Biochemist: The target is a bacterial transferase hexapeptide repeat protein, and the binder is a helical minibinder of 74 residues.

Target sequence: MNGAPKKTFKRSLMPITNCKIGFDVKIPQKELVNLYGCEIGDGTKIGSFVEVQKKAFIGKNVKLSSHSFVCEGVTIEDDVFIGHNVNFINDKFPRATMDGKMQTDSDWNVIPSRVKKGASIGTGSVIMCGITIGENSIIGAGSVVTKNVPDKEIWIGNPARFFKKI

Starting binder: SKKEEFLRLLDEVEEAAESVNYSEIREAGKKIFGMLGITPKEFEILLSAFGDMEEFAEMILHNFSEEFAEKMFS

Predicted starting complex, target first:
């Protein structure tokens, strides 16, 4: 360390590293996010305590609300709304390796989820790996999405089930 | 026109959200979803699946655009 004293503002604990960040992206608390190896489209807003992992793609005019976790390779298309504490799951999670490295032959594949244009995902939802959430669909808060959601459908619950088509 | 009514209702949600008027967010939201085929009873179920009225308003304003209204009601 070069020995410099702590000066004006302390160093960021959750940096932005190796990202392509579009025009007019708003990250009001830049020191409270963890974004790396990802792409963020124009006009997108990112709340505090959000993590977006490498190879993830966030489109234009997305709202990615606080405490949400976007795992490796996930695609969130334009105009998507993501509520607070929404979590995308993949097999690389530590839980999948609880017995050490025995999950290597579990046929683990990174099949990232895709959230299509204009969809909404309510606060506290969990999206299982390999899920496609259709255009303009709506996922109610606290849902656990275990199956693909068709375009323009509203799904709610744990596990999430069809409620209505719009 | 239905498109004009839908867009006016979006403006009502935005104004109600800015003034933190939860009852107006709810009423405008109910009309918006009614135009999308959601009955009042179904709306109450849907509303109960969202955490708070500010999140609900943000969801409406973010996902229901003029482009959406043109596609839905043209």
């Amino acid at each position: 360390m070069n020995g410099a004293p702590k000066k004006t503002f302390k160093r960021s604990l959750m940096p932005i590293t190796n990202c392509k960040i579009g025009f007019d992206v708003k990250i009001p608390q830049k020191e409270l996010v963890n974004l790396y190896g990802c792409e963020i489209g124009d006009g997108t807003k990112i709340g505090s305590f959000v993590e977006v992992q490498k190879k993830a793609f966030i489109g234009k005019n997305v709202k990615l609300s606080s405490h949400s976790f976007v795992c490796e390779g996930v695609t969130i298309e334009d105009d998507v709304f993501i509520g607070h504490n929404v979590n995308f799951i993949n097999d690389k999670f530590p839980r999948a390796t609880m017995d050490g490295k025995m999950q290597t032959d579990s046929d683990w594949n990174v099949i990232p989820s895709r959230v299509k244009k204009g969809a909404s995902i309510g606060t506290g939802s969990v999206i299982m790996c390999g899920i496609t959430i259709g255009e303009n669909s709506i996922i109610g808060a606290g849902s656990v999405v275990t199956k693909n959601v068709p375009d323009k459908e509203i799904w709610i619950g744990n596990p999430a089930r069809f409620f209505k088509k719009i | 026109s239905k498109k004009e009514e839908f867009l006016r209702l979006l403006d009502e949600v935005e104004e109600a959200a800015e003034s933190v008027n939860y009852s107006e967010i709810r009423e405008a939201g109910k009309k918006i979803f009614g135009m999308l085929g959601i009955t009042p009873k179904e709306f109450e179920i849907l509303l109960s699946a969202f955490g708070d009225m500010e999140e609900f308003a943000e969801m409406i304003l973010h996902n229901f655009s003029e482009e959406f209204a043109e596609k839905m009601f043209s």

What is the site like?

Structural biologist: The target's loops present K63, F81, S120, T123, N136 and I138, beside strands carrying I154, F163 and K164. All structures and outcomes here come from prediction, not measurement, and real binding may differ.

Biochemist: In the binder's fourth helix, E55 lies against target F81 and hydrogen-bonds to T123, including its backbone. What does E55F do?

Structural biologist: It is predicted to weaken binding. The ring touches target F81, G83 and H84, but cannot make those hydrogen bonds, which probably outweighs the added packing.

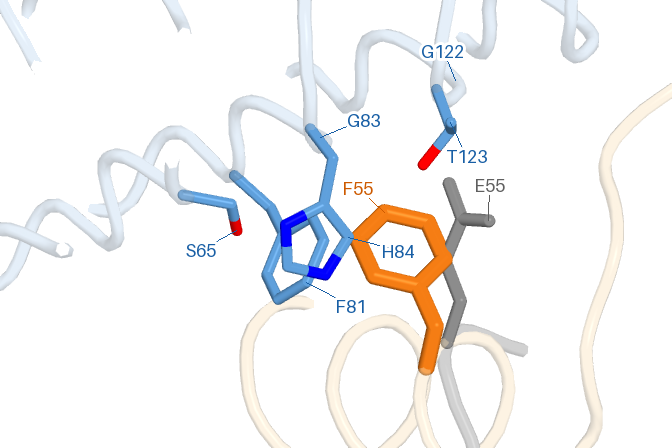
E55F near target F81, H84 and T123, with the old side chain gray, the new one orange and target residues blue. Each close-up shows one of several predicted models, with close polar atoms joined by dashes; the description keeps to bonds found in a majority of the models.

Biochemist: And A49V/M72K? Binder A49 touches target I156 and pairs backbones with A141, while M72 grazes K152.

Structural biologist: This variant is predicted to strengthen binding and becomes the best design so far. V49 keeps the backbone bond and rests on target G140, while K72 only brushes I166. Binder N63 gains hydrogen bonds to the target backbone at G118 and S137, and binder F64 reaches I166. Valine may fill the space over the glycine, though neither mutation is tested alone.

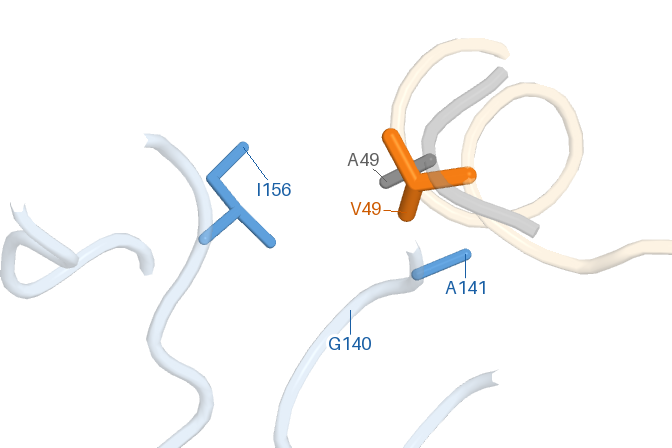
A49V beside target G140, A141 and I156.

Biochemist: Building on that, what about H62K/F68E? Binder H62 lies against target K63, D79, V80 and F81, and F68 against N136.

Structural biologist: Predicted binding weakens sharply, and no reliable complex emerges. Replacing rings with flexible, charged chains may cost packing at either position.

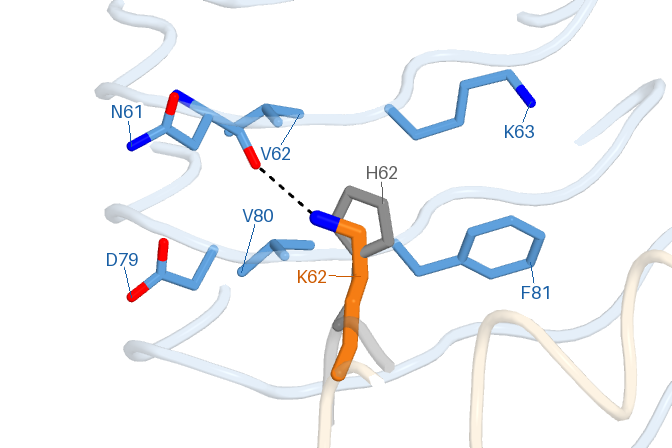
H62K among target K63, D79, V80 and F81.

Biochemist: Neither P40, in the binder's third helix, nor its terminal S74 holds a lasting target contact. How does P40K/S74Q fare?

Structural biologist: It is predicted to strengthen binding, so both mutations join the best design so far. The new residues also make no stable contact, although binder F50 now meets target G140. The contacts leave the gain largely unexplained.

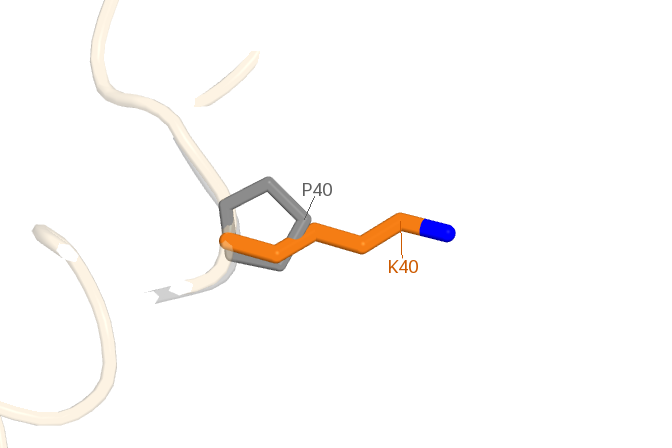
P40K, with no target residue close enough to be drawn.

Biochemist: What about E55S/N63S? Binder E55 holds target F81 and T123. N63 hydrogen-bonds to G118, S120, N136 and S137, and nestles against I138.

Structural biologist: The pair is predicted to weaken binding. S55 merely skims target F81 and H84, and S63 keeps only the bonds to S120 and N136. Serine seems too short to reach the other partners.

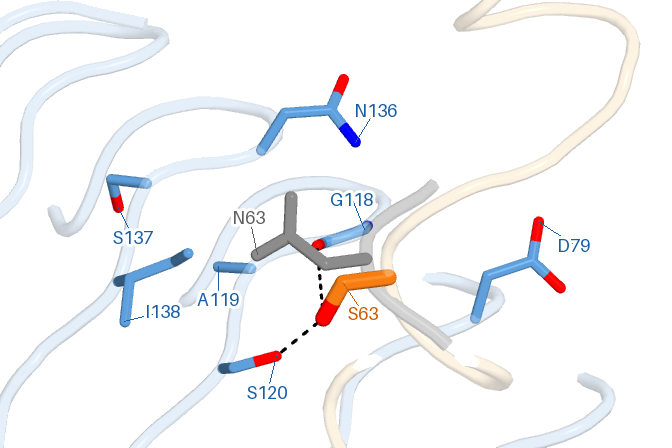
N63S near target G118, S120, N136, S137 and I138.

Biochemist: Back on the best design so far, take E55G/F64H. Binder E55 has those same partners, and F64, in a loop, leans on target I166.

Structural biologist: Much weaker binding is predicted, with no dependable placement of the binder. Glycine removes the bonding side chain and may loosen the helix, while histidine is a more polar partner for isoleucine. Either could be responsible.

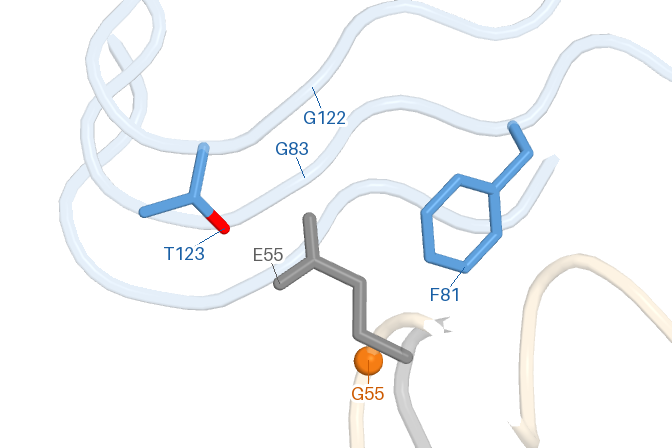
E55G near target F81, G83 and T123.

Biochemist: F68, in the binder's fifth helix, rests on target N136. What happens with F68L?

Structural biologist: That mutation alone is predicted to weaken binding severely, leaving the arrangement uncertain. Leucine is also hydrophobic, so phenylalanine's size or flat shape probably matters.

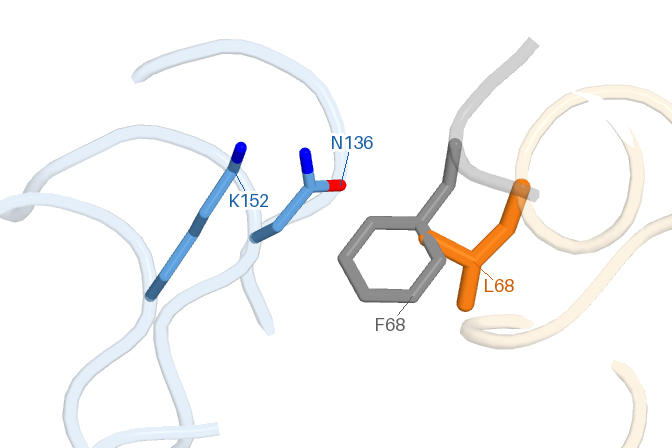
F68L beside target N136 and K152.

Biochemist: And F33L/E67Y? F33, in the binder's second helix, touches target I138, and E67 forms a salt bridge with K117.

Structural biologist: Together they are predicted to weaken binding greatly. Neither replacement stays in touch with the target. Leucine may fall short of I138, and tyrosine lacks the charge to pair with lysine.

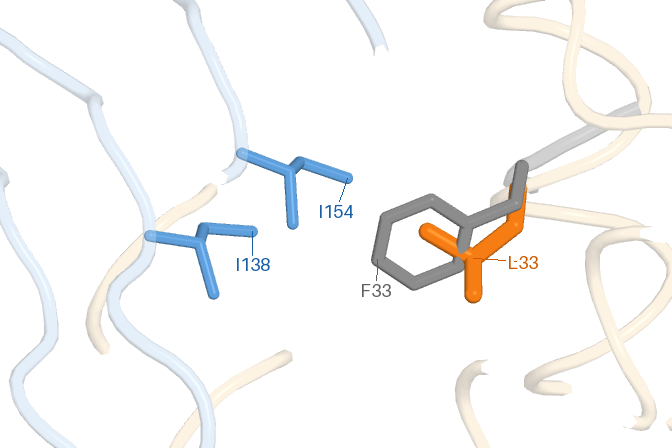
F33L near target I138 and I154.

Biochemist: In the binder's third helix, E42 lies along target F163 and K164, forming a salt bridge with the lysine, and L46 touches I154. What of E42Y/L46F?

Structural biologist: Predicted binding becomes far weaker, without a trustworthy complex. The missing charge could explain it, as could crowding by the new rings.

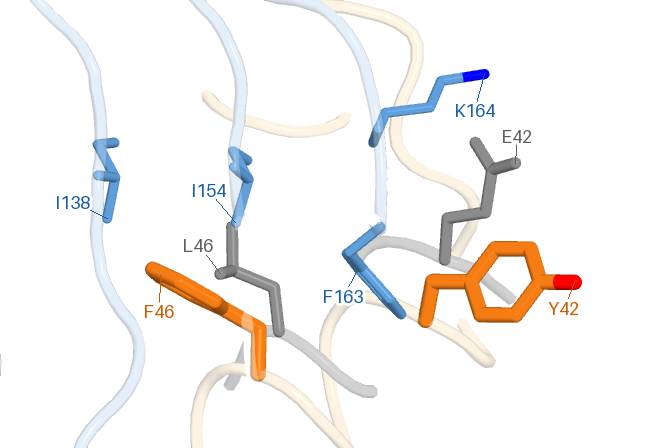
E42Y/L46F near target I138, I154, F163 and K164.

Biochemist: What does F64W do to the binder residue resting on target I166?

Structural biologist: It is predicted to weaken binding substantially. W64 sits on target I138 instead, and binder F33 loses its contact there. Binder I38 also leaves target I166. The larger ring appears to displace its neighbours.

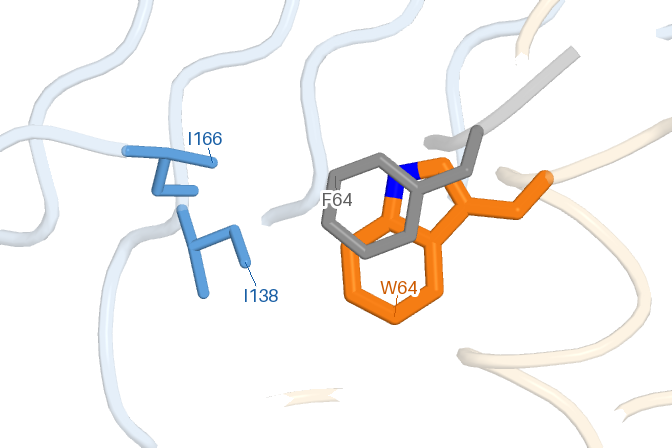
F64W beside target I138 and I166.

Biochemist: Consider E42D/E55A. Binder E42 contacts target F163 and K164, and E55 contacts F81 and T123.

Structural biologist: Binding is predicted to weaken drastically, and the binder's position is unresolved. Aspartate keeps the charge but shortens the reach, and alanine has no side-chain hydrogen bonds to offer. Their effects cannot be separated.

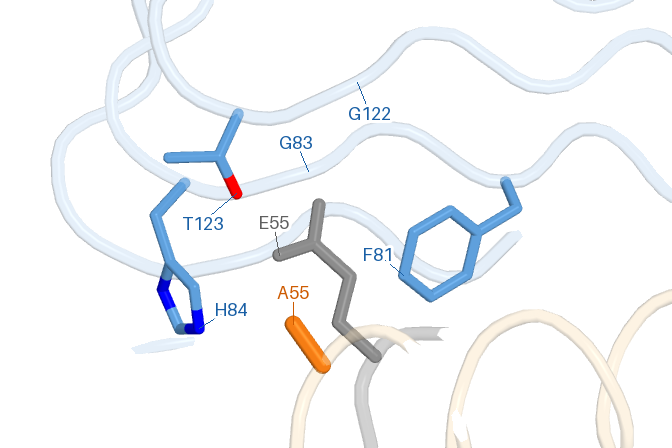
E55A near target F81, H84 and T123.

Biochemist: How about F68Q, replacing the binder's ring against target N136?

Structural biologist: It is predicted to weaken binding by a wide margin. Q68 hydrogen-bonds to N136, but binder N63 loses its backbone bond to that residue, and binder H62 leaves target D79. The phenyl ring may brace this region in a way a polar contact cannot.

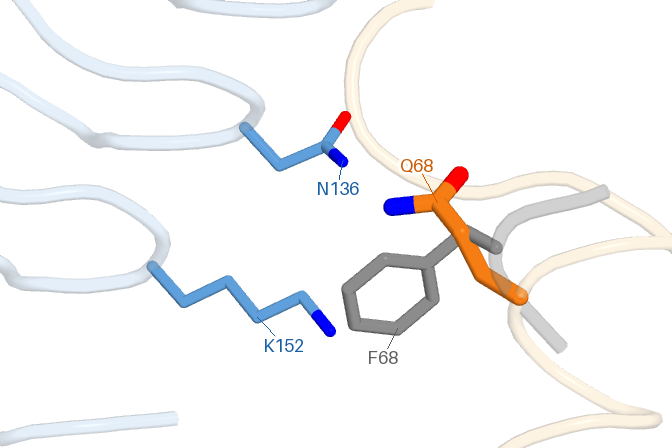
F68Q beside target N136 and K152.

Biochemist: And E58K/F68Y? Binder E58 forms a salt bridge with target K63 and touches F81, while F68 sits on N136.

Structural biologist: The prediction is much weaker binding, with no convincing complex. Lysine would face a like charge at target K63, though the added hydroxyl at binder position 68 may also be unwelcome.

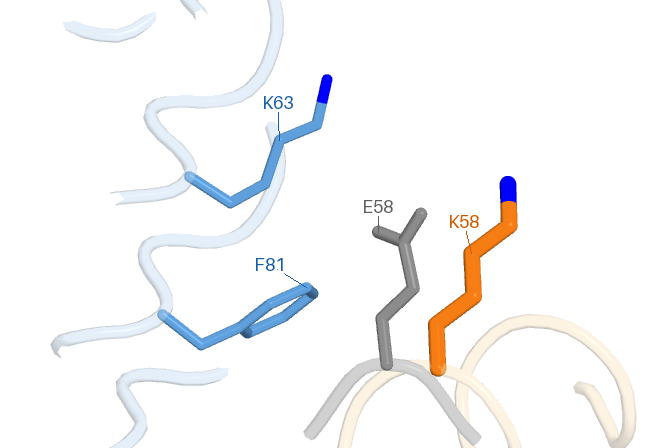
E58K near target K63 and F81.

Biochemist: Binder F33 sits against target I138. What comes of F33Y?

Structural biologist: It is predicted to weaken binding markedly. Y33 only grazes target I138 and I154. The hydroxyl probably fits poorly among these hydrocarbons and, as with leucine here, close packing is lost.

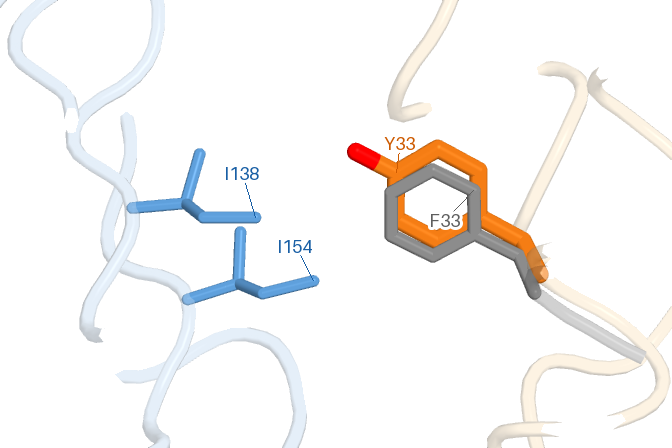
F33Y near target I138 and I154.

Biochemist: I38, in a binder loop, touches target K164 and I166. What does I38L do?

Structural biologist: This is predicted to strengthen binding, giving a new best design so far. L38 keeps K164 and trades I166 for I154, so leucine's different branching may suit this hydrophobic patch. Binder G37 regains its starting backbone hydrogen bond to target K164, but that also appears in some poorer variants.

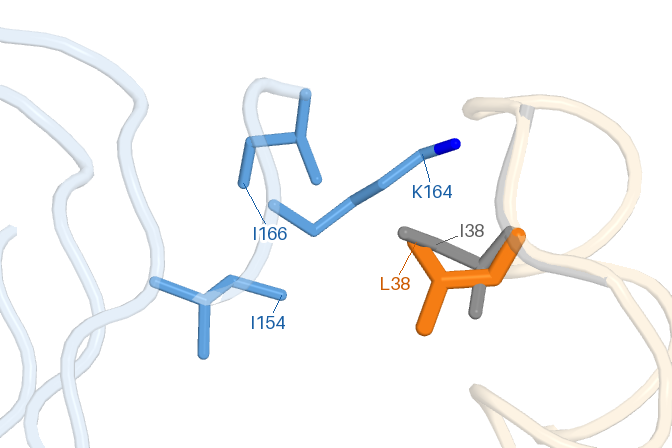
I38L among target I154, K164 and I166.

Biochemist: From there, what about L46H/M59S? Binder L46 touches target I154, and M59 spans F81, S120 and I138.

Structural biologist: A steep weakening of binding is predicted, and no reliable arrangement remains. Both mutations put polar groups against largely hydrophobic surface, which likely costs packing.

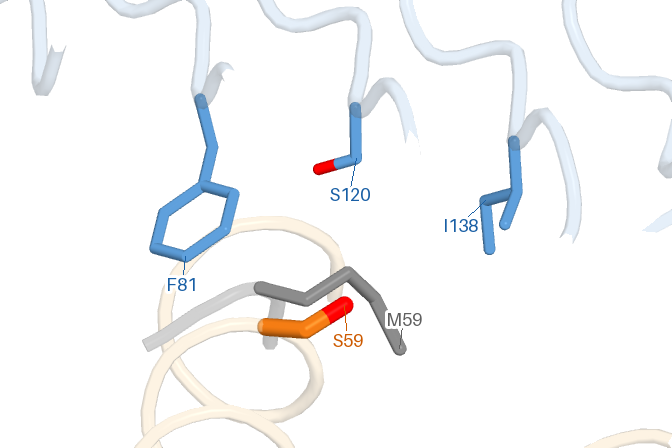
M59S near target F81, S120 and I138.

Biochemist: Which design comes out best overall?

Structural biologist: The one carrying I38L/P40K/A49V/M72K/S74Q. It has a confidently modelled interface and is predicted to bind far more strongly than the starting binder.

Final binder: SKKEEFLRLLDEVEEAAESVNYSEIREAGKKIFGMLGLTKKEFEILLSVFGDMEEFAEMILHNFSEEFAEKKFQ

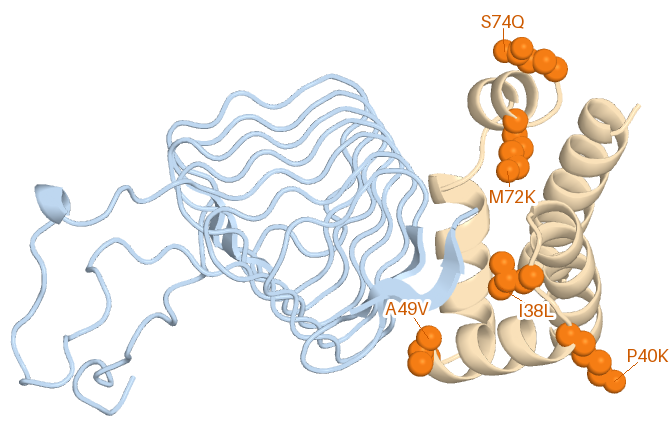
The final complex, with the target pale blue, the binder pale orange and the side chains that differ from the start as orange spheres.

Biochemist: So what does this target want from a binder?

Structural biologist: The predictions favor closely fitted hydrophobic side chains: binder F33 on target I138, L38 on I154, F64 on I166 and F68 on N136. They also favor glutamate at binder position 55, hydrogen-bonding to target T123. Single mutations support each of these choices.

Other preferences rest on paired mutations and are less certain. They include binder V49 over target G140, L46 and M59 on the hydrophobic surface, H62 against F81, and N63 bonding into the target's loops. Binder glutamates 42, 58 and 67 pair with target lysines 164, 63 and 117, respectively.

The predictions argue against shortening these polar side chains, removing or reversing their charges, or making the hydrophobic contacts polar. Even close substitutes for the phenylalanines at binder positions 33, 64 and 68 are disfavored.